# Reshaping a minibinder against a response regulator receiver

Our starting design is a 72-residue minibinder that lays its second and third helices against a response regulator receiver from Cytophagales. All structures and binding effects here are computed, and only experiments could confirm them.

Target: MTSKVILLVDDDPLFLMLTRKLLEDQTYLQRIDVLSSAEELIRYFQELRATGASFPHAVFIDIDMPLMSGLELAEQIHADFLRQQPQTKLFILSSSISQRDRQTAENLQSVAGYMEKPLLPDKLKEALGMEKRQPGDRDFINRPAKHHWLPF

Starting design: MDEWDEVEEELEQLIKHFSPGDPELREVIEQILKEFRKLRREAEKSGSEEAKRRVRRFIRRYLAIVRYIAER

This is the structural model for those sequences.
């Protein structure tokens, strides 16, 4: 069984602490890394690239980050760091699911899922490909992106 | 009103539940209750739907996590 590393990006320290508490009994997790800003996230990946260290298996980005949307941040991180890291999946977390944001996320190749907080153990397992669930009508996890054409 | 009273009572009971066993979690739940009371007062004072939505979002964000931890 492969030990998993996940990364949480959220400017809410109560959410970060509670989520670590919520997930502490998941023995397949090697480590939960937490970051509180877009700047920290960029530095995190710059260090991984510079040192050749392993990338996390999943990244969960809060949609309501200061100064830019988590969707915009996910696009930037994917473009700058993750195109050559197919094992790393990006997910957007939201306190309040919206159809506009879901539709935007579904149209982004960089986003593997759009999920409501909290990050419950069964949702985490689904995101990591360890379990399958029936699709929700308001969120999605690991669905193929919808596109009408291929760029090539 | 009655729903938000029930949330405060539940948080107070959870604080007592975790006091002897997990002081770090107790302190976080105390912060959650303090912030909930602040948001509740703002919603009751203003009556605005925006303020009420902030209260409901706060409940969804934190209470589900705390309940899950308490039930395991």
């Amino acid at each position: 069984m492969t030990s998993k590393v996940i990364l949480l990006v959220d400017d809410d320290p109560l959410f970060l602490m509670l989520t670590r508490k919520l997930l502490e009994d998941q023995t397949y997790l090697q480590r939960i890394d937490v970051l509180s800003s877009a700047e920290e996230l960029i530095r995190y990946f710059q260090e991984l690239r510079a040192t050749g260290a392993s990338f996390p298996h999943a990244v969960f980005i809060d949609i309501d980050m200061p100064l830019m949307s988590g969707l915009e941040l996910a696009e930037q991180i994917h473009a700058d760091f993750l195109r050559q890291q197919p094992q790393t999946k990006l997910f957007i977390l939201s306190s309040s699911i919206s159809q506009r944001d879901r539709q935007t996320a579904e149209n982004l190749q960089s986003v593997a899922g759009y999920m409501e907080k909290p990050l419950l153990p069964d949702k985490l397992k689904e995101a990591l490909g360890m379990e399958k669930r029936q699709p929700g009508d308001r969120d999605f996890i690991n669905r193929p992106a919808k596109h009408h054409w291929l760029p090539f | 009103m009655d729903e938000w009273d029930e949330v405060e009572e539940e948080l107070e009971q959870l604080i007592k539940h975790f006091s002897p066993g997990d002081p770090e979690l107790r302190e976080v739940i105390e912060q959650i209750l303090k912030e909930f009371r602040k948001l509740r007062r703002e919603a009751e004072k203003s009556g605005s739907e925006e303020a009420k939505r902030r209260v409901r979002r706060f409940i969804r964000r934190y209470l589900a996590i705390v309940r899950y931890i308490a039930e395991r």

The binder covers a hydrophobic patch formed by target Leu14, Phe15, Leu18 and Leu22, with salt bridges around the rim. Each mutant is made from the current lead, initially this design, and compared with it.

## The hydrophobic center

Binder Ile65 rests on target Phe15, Leu18, Leu22 and Pro118, while binder Glu27 makes no lasting contact. Can I order E27L/I65Y without losing binding?

Prediction: No, binding likely drops. Tyr65 hydrogen-bonds to target Thr19 and the Leu119 backbone, but the binder shifts and loses some packing on Leu18. The ring may be too bulky.

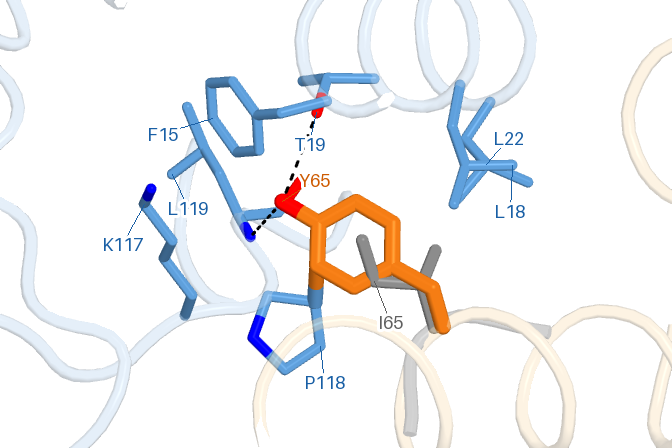
I65Y (old side chain gray, new orange) with target Phe15, Thr19 and Leu119 (blue), the old binder overlaid on the new pose. Throughout, dashed lines are the polar contacts of just the one model drawn; the text goes by what most predictions agree on, which may be fewer bonds.

Binder Val28 touches target Met17 and Leu18; binder Arg57 has no regular partner. Is V28F/R57L beneficial, detrimental or neutral?

Prediction: Neutral, so the current lead stays. Phe28 trades target Leu18 for Leu14, and Leu57 meets target Ser96. Gains and losses may cancel.

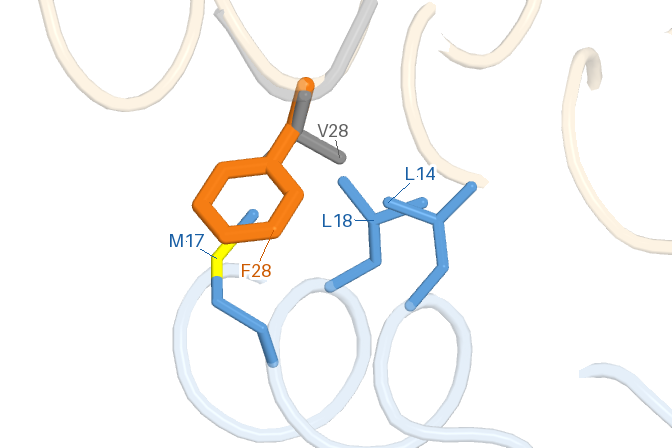
V28F beside target Leu14, Met17 and Leu18.

Near the central Ile65, binder Ile69 lies against target Lys21 and Leu22. Will I65M/I69Q gain or lose affinity?

Prediction: Likely to lose affinity. Met65 adds target Thr19 and Gln69 hydrogen-bonds to the target's Lys21 backbone, but a salt bridge to target Glu24 disappears. Flexible side chains may fit less snugly here.

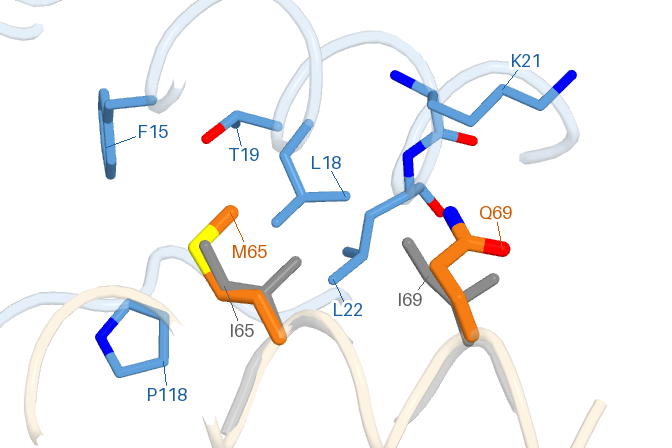
I65M and I69Q with target Phe15, Thr19, Lys21 and Leu22.

Binder Arg61 bonds with target Asp12 and Ser95, binder Arg60 grazes Ser95 and Ser96, and binder Glu24 has no stable contact. Which way does binding move when these and Ile65 change in E24F/R60I/R61K/I65W?

Prediction: Sharply downward. No reliable pose emerges. Tryptophan may crowd the center, but its effect isn't isolated.

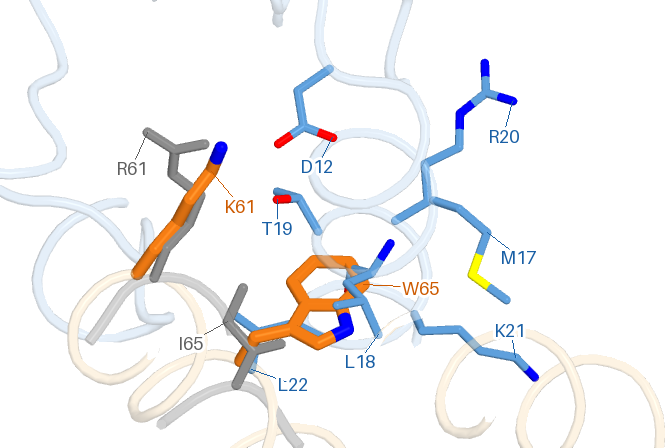
I65W and R61K overlaid on the earlier pose, near target Asp12, Leu18 and Leu22.

Binder Ile32 covers target Leu14 and Leu18, and Arg61 pairs with target Asp12. Can I order I32K/R61F and keep binding?

Prediction: No, binding likely drops steeply. The binder's placement becomes uncertain, possibly because lysine brings charge onto the hydrophobic patch.

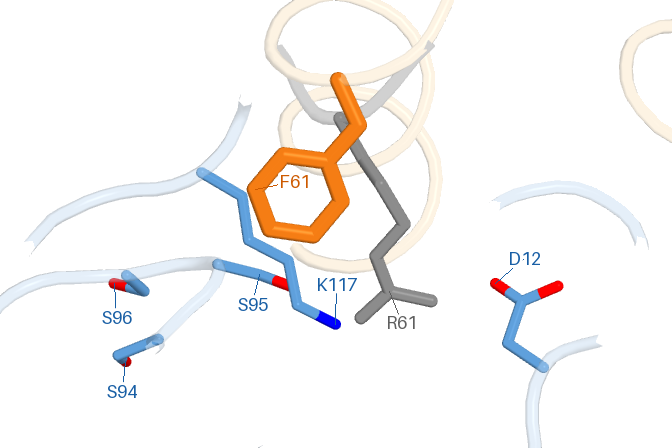
R61F overlaid on the earlier pose, near target Asp12, Ser95 and Lys117.

Binder Leu25, Val28 and Ile69 line the target helix from Met17 to Leu22, while binder Arg57 is unengaged. Which label fits L25I/V28I/R57M/I69V: beneficial, detrimental or neutral?

Prediction: Detrimental. Both new isoleucines keep the old contacts, but Val69 loses target Lys21 and binder Ile65 leaves target Phe15. Looser packing may be responsible.

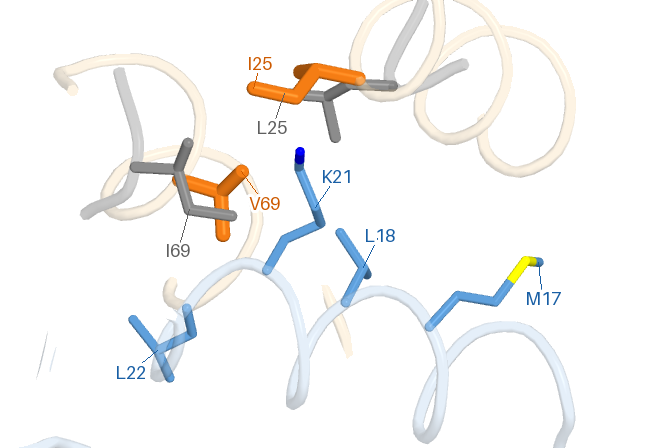
I69V and L25I with target Met17, Leu18, Lys21 and Leu22.

R57T/I65Y replaces the binder's unengaged Arg57 and central Ile65. Does it gain or lose affinity?

Prediction: Likely to lose affinity. Thr57 stays unengaged, while Tyr65 bonds to target Thr19 and Leu119 but gives up Leu22. A repeated loss with a different companion replacement points toward the tyrosine.

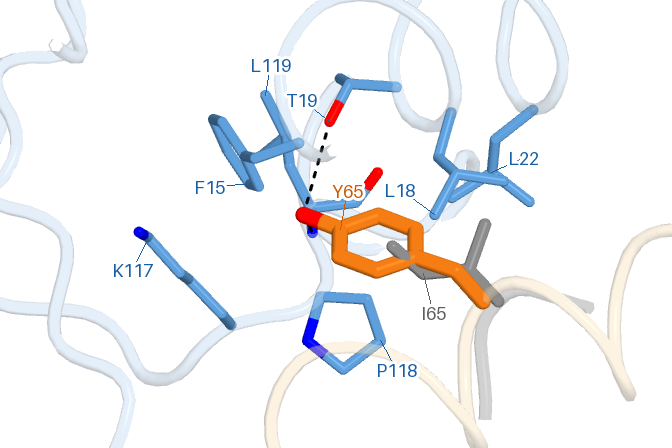
I65Y among target Phe15, Thr19, Leu22 and Leu119.

## The aromatic flanks and charged rim

Binder Tyr62 hydrogen-bonds to target Asp12 and covers Leu14, Phe15 and Leu18; binder Tyr68 sits on target Leu22, Leu120 and Pro121. Is Y62N/Y68G beneficial, detrimental or neutral?

Prediction: Strongly detrimental. Both new residues merely brush the target, so lost packing is the likely cause.

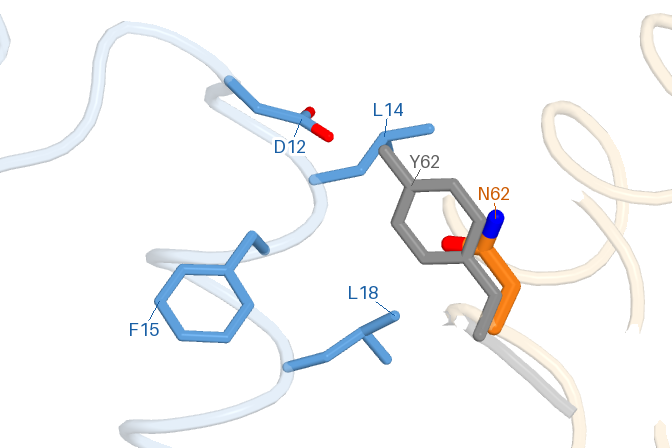
Y62N with target Asp12, Leu14, Phe15 and Leu18.

Binder Arg72 bonds to the target's Lys21 backbone and acidic Glu24 and Asp25. Can I safely order E24Y/R60Q/I65V/R72Q, which also changes the binder's central Ile65 and peripheral Glu24 and Arg60?

Prediction: No, binding likely falls a long way. The pose shifts, Val65 misses target Phe15, and Gln72 cannot form salt bridges. Each may contribute.

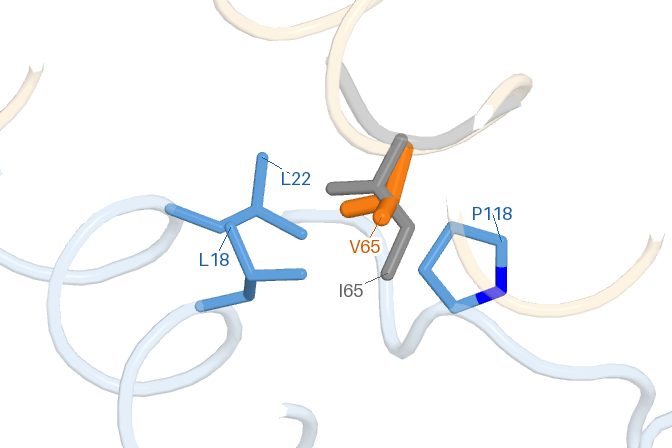
I65V near target Leu18, Leu22 and Pro118, the old binder overlaid on the new pose.

E24H/R72E replaces the binder's unpaired Glu24 and salt-bridging Arg72. Beneficial, detrimental or neutral?

Prediction: Strongly detrimental. There is no dependable pose to inspect, but the target's Glu24 and Asp25 plausibly repel the new glutamate.

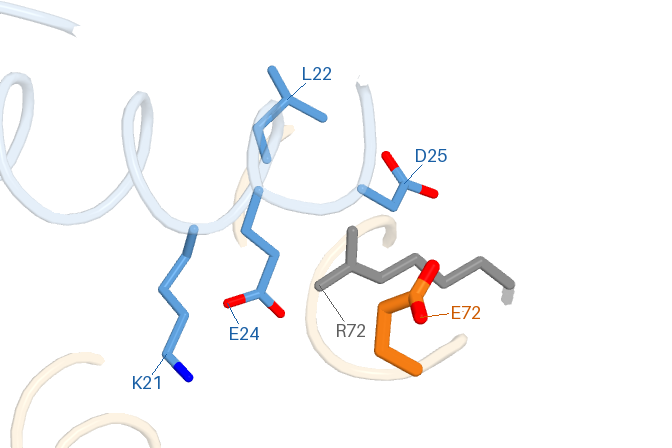
R72E overlaid on the earlier pose, beside target Glu24 and Asp25.

Binder Asp22 and Leu25 hold target Lys21 by charge and packing, binder Gln31 skims target Leu14, and binder Arg57 is free. Will D22Y/L25D/Q31S/R57Y gain or lose affinity?

Prediction: Likely to lose a great deal. The binder shifts, and positions 22 and 25 release Lys21. New bonds, from binder Glu27 to that lysine and from Tyr57 to target Ser95, apparently cannot compensate.

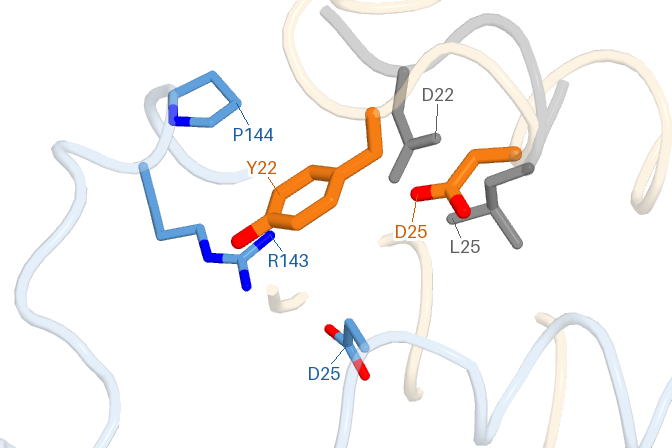
D22Y and L25D near target Asp25, Arg143 and Pro144, the old binder overlaid on the new pose.

Binder Tyr62 and Ile65 cover the patch, Arg72 meets the acidic rim, and Phe36 makes no consistent contact. Which way does F36H/Y62H/I65Y/R72K move binding?

Prediction: Downward. His62 keeps the bond to target Asp12, and Lys72 the bridge to target Asp25. Tyr65, again reaching target Thr19, is a suspect given its earlier showings.

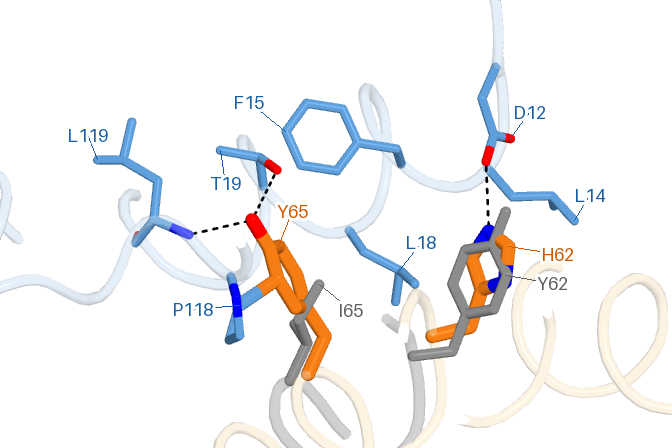
I65Y and Y62H with target Asp12, Phe15, Thr19 and Leu119.

Binder Asp22 pairs with target Lys21, and binder Arg60 lightly touches target Ser95 and Ser96. Can I order D22R/R60L without worry?

Prediction: No, binding likely drops sharply. No convincing pose forms, perhaps because Arg22 turns attraction to the lysine into repulsion.

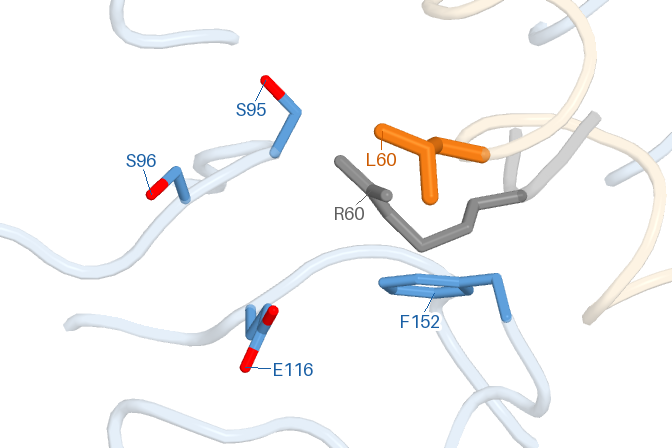
R60L near target Ser95, Ser96 and Glu116.

Binder Tyr68 spans target Leu22, Leu120 and Pro121, while binder Arg57 lacks a partner. Is R57Y/Y68D beneficial, detrimental or neutral?

Prediction: Detrimental. Tyr57 bonds to target Ser95, but Asp68 retains only Leu22. A short, charged side chain probably suits this nonpolar ledge poorly.

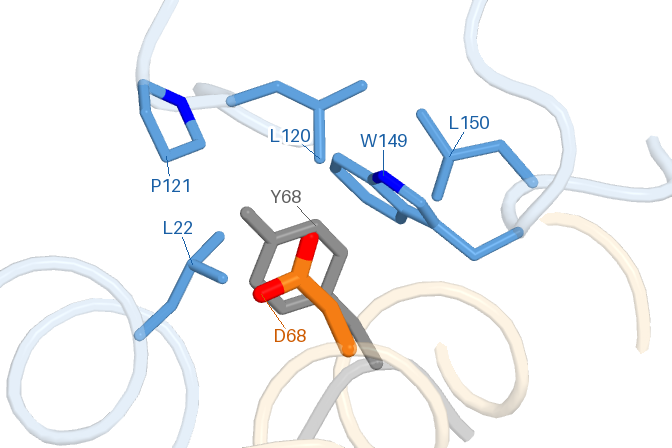
Y68D with target Leu22, Leu120 and Pro121.

L25K/R60A/Y62F/Y68F changes the binder's Leu25 on target Lys21, its loosely engaged Arg60 and both interface tyrosines. Does affinity rise or fall?

Prediction: Likely to fall greatly. The pose is unresolved. Phe62 cannot hydrogen-bond to target Asp12, and Lys25 may repel target Lys21, but neither explanation is tested alone.

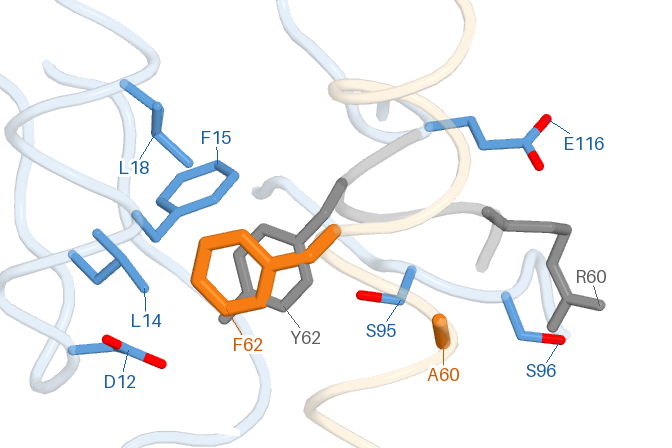
Y62F and R60A near target Asp12, Phe15, Ser95 and Glu116.

## Around target Leu14, Phe15 and Met17

Binder Gln31 just reaches target Leu14, while binder Tyr62 bonds to target Asp12 and covers the patch. In which direction does Q31M/Y62H move binding?

Prediction: Upward, and this mutant becomes the current lead. Met31 settles against target Leu14 and Met17, while His62 loses target Phe15 but keeps the Asp12 bond. Added packing with that bond preserved may explain the gain.

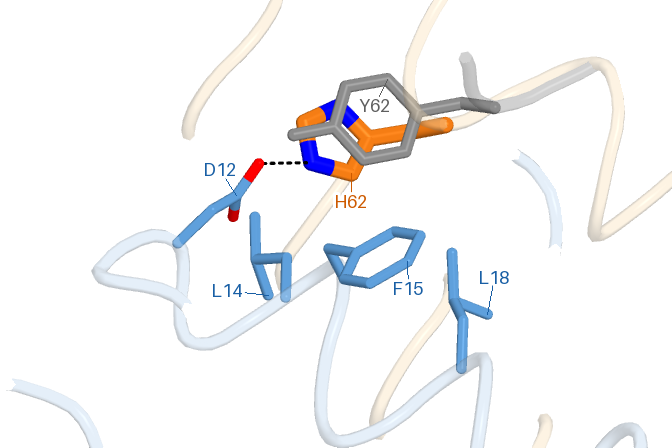
Y62H with target Asp12, Leu14, Phe15 and Leu18.

In the current lead, Ile32 covers target Leu14 and Leu18, and Ile29 has no lasting contact. Binder Arg61 pairs with target Asp12 but lies near the positive Lys117, and binder Arg72 pairs with target Glu24. Can I order I29A/I32V/R61V/R72K without losing binding?

Prediction: Yes, binding should improve, and all these replacements carry forward. Val32 keeps its partners, Val61 nestles against target Phe15, Ser95 and Lys117, and Lys72 pairs with target Asp25. Binder Arg60 now bonds to target Glu116 and the Ser95 backbone. Relief of charge repulsion may contribute.

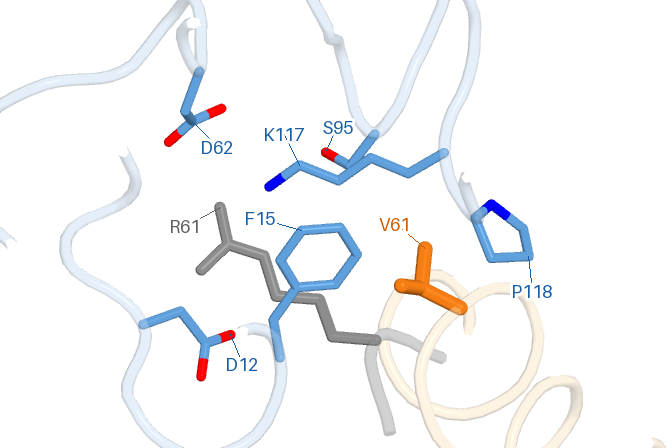
R61V among target Asp12, Phe15, Ser95 and Lys117.

Binder Leu25 leans on target Lys21, and binder Val28 now touches only target Leu18. Is L25A/V28L beneficial, detrimental or neutral?

Prediction: Beneficial, and both replacements stay. Ala25 nearly lets go, but Leu28 spans target Met17, Leu18 and Lys21, and binder Glu24 also meets that lysine. Alanine may make room for the longer leucine.

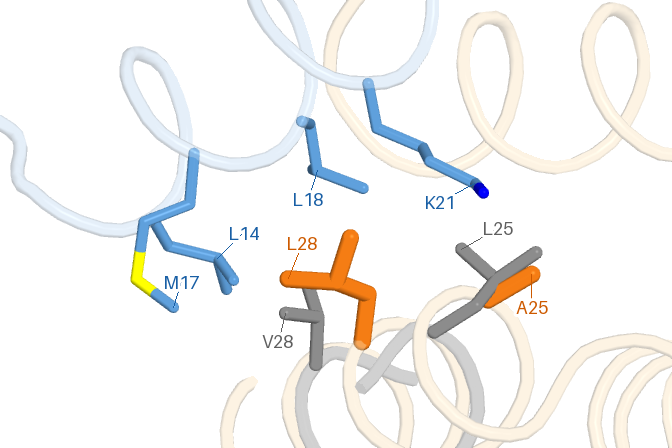
V28L and L25A with target Leu14, Met17, Leu18 and Lys21.

## The whole interface

The best design carries L25A, V28L, I29A, Q31M, I32V, R61V, Y62H and R72K. It is predicted to bind far better than the start, with a confidently modelled interface.

Final design: MDEWDEVEEELEQLIKHFSPGDPEARELAEMVLKEFRKLRREAEKSGSEEAKRRVRRFIRVHLAIVRYIAEK

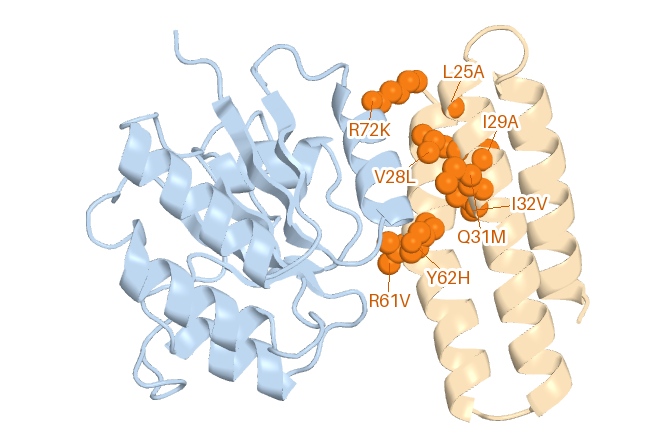
The final complex, with the target pale blue, the binder pale orange and the changed side chains as orange spheres.

So what does this target want? Replacements always come in groups here, so individual preferences are inferences.

The predictions favor aliphatic side chains over the target's hydrophobic patch: binder Leu28, Met31, Val32, Val61, Ile65 and Ile69. On the flanks, they favor a ring at binder position 68 against target Leu120 and Pro121, and a hydrogen-bonding ring such as His62 facing target Asp12. At the rim they favor complementary charges, with binder Asp22, Arg60 and Lys72 meeting target Lys21, Glu116 and Asp25, respectively.

They disfavor mutants that put charge at binder positions 25, 32 or 68, remove or reverse it at 22 or 72, or strip away the flanking rings. Every mutant replacing binder Ile65 is also predicted to bind worse, even with added hydrogen bonds, which suggests that fit matters most at the center.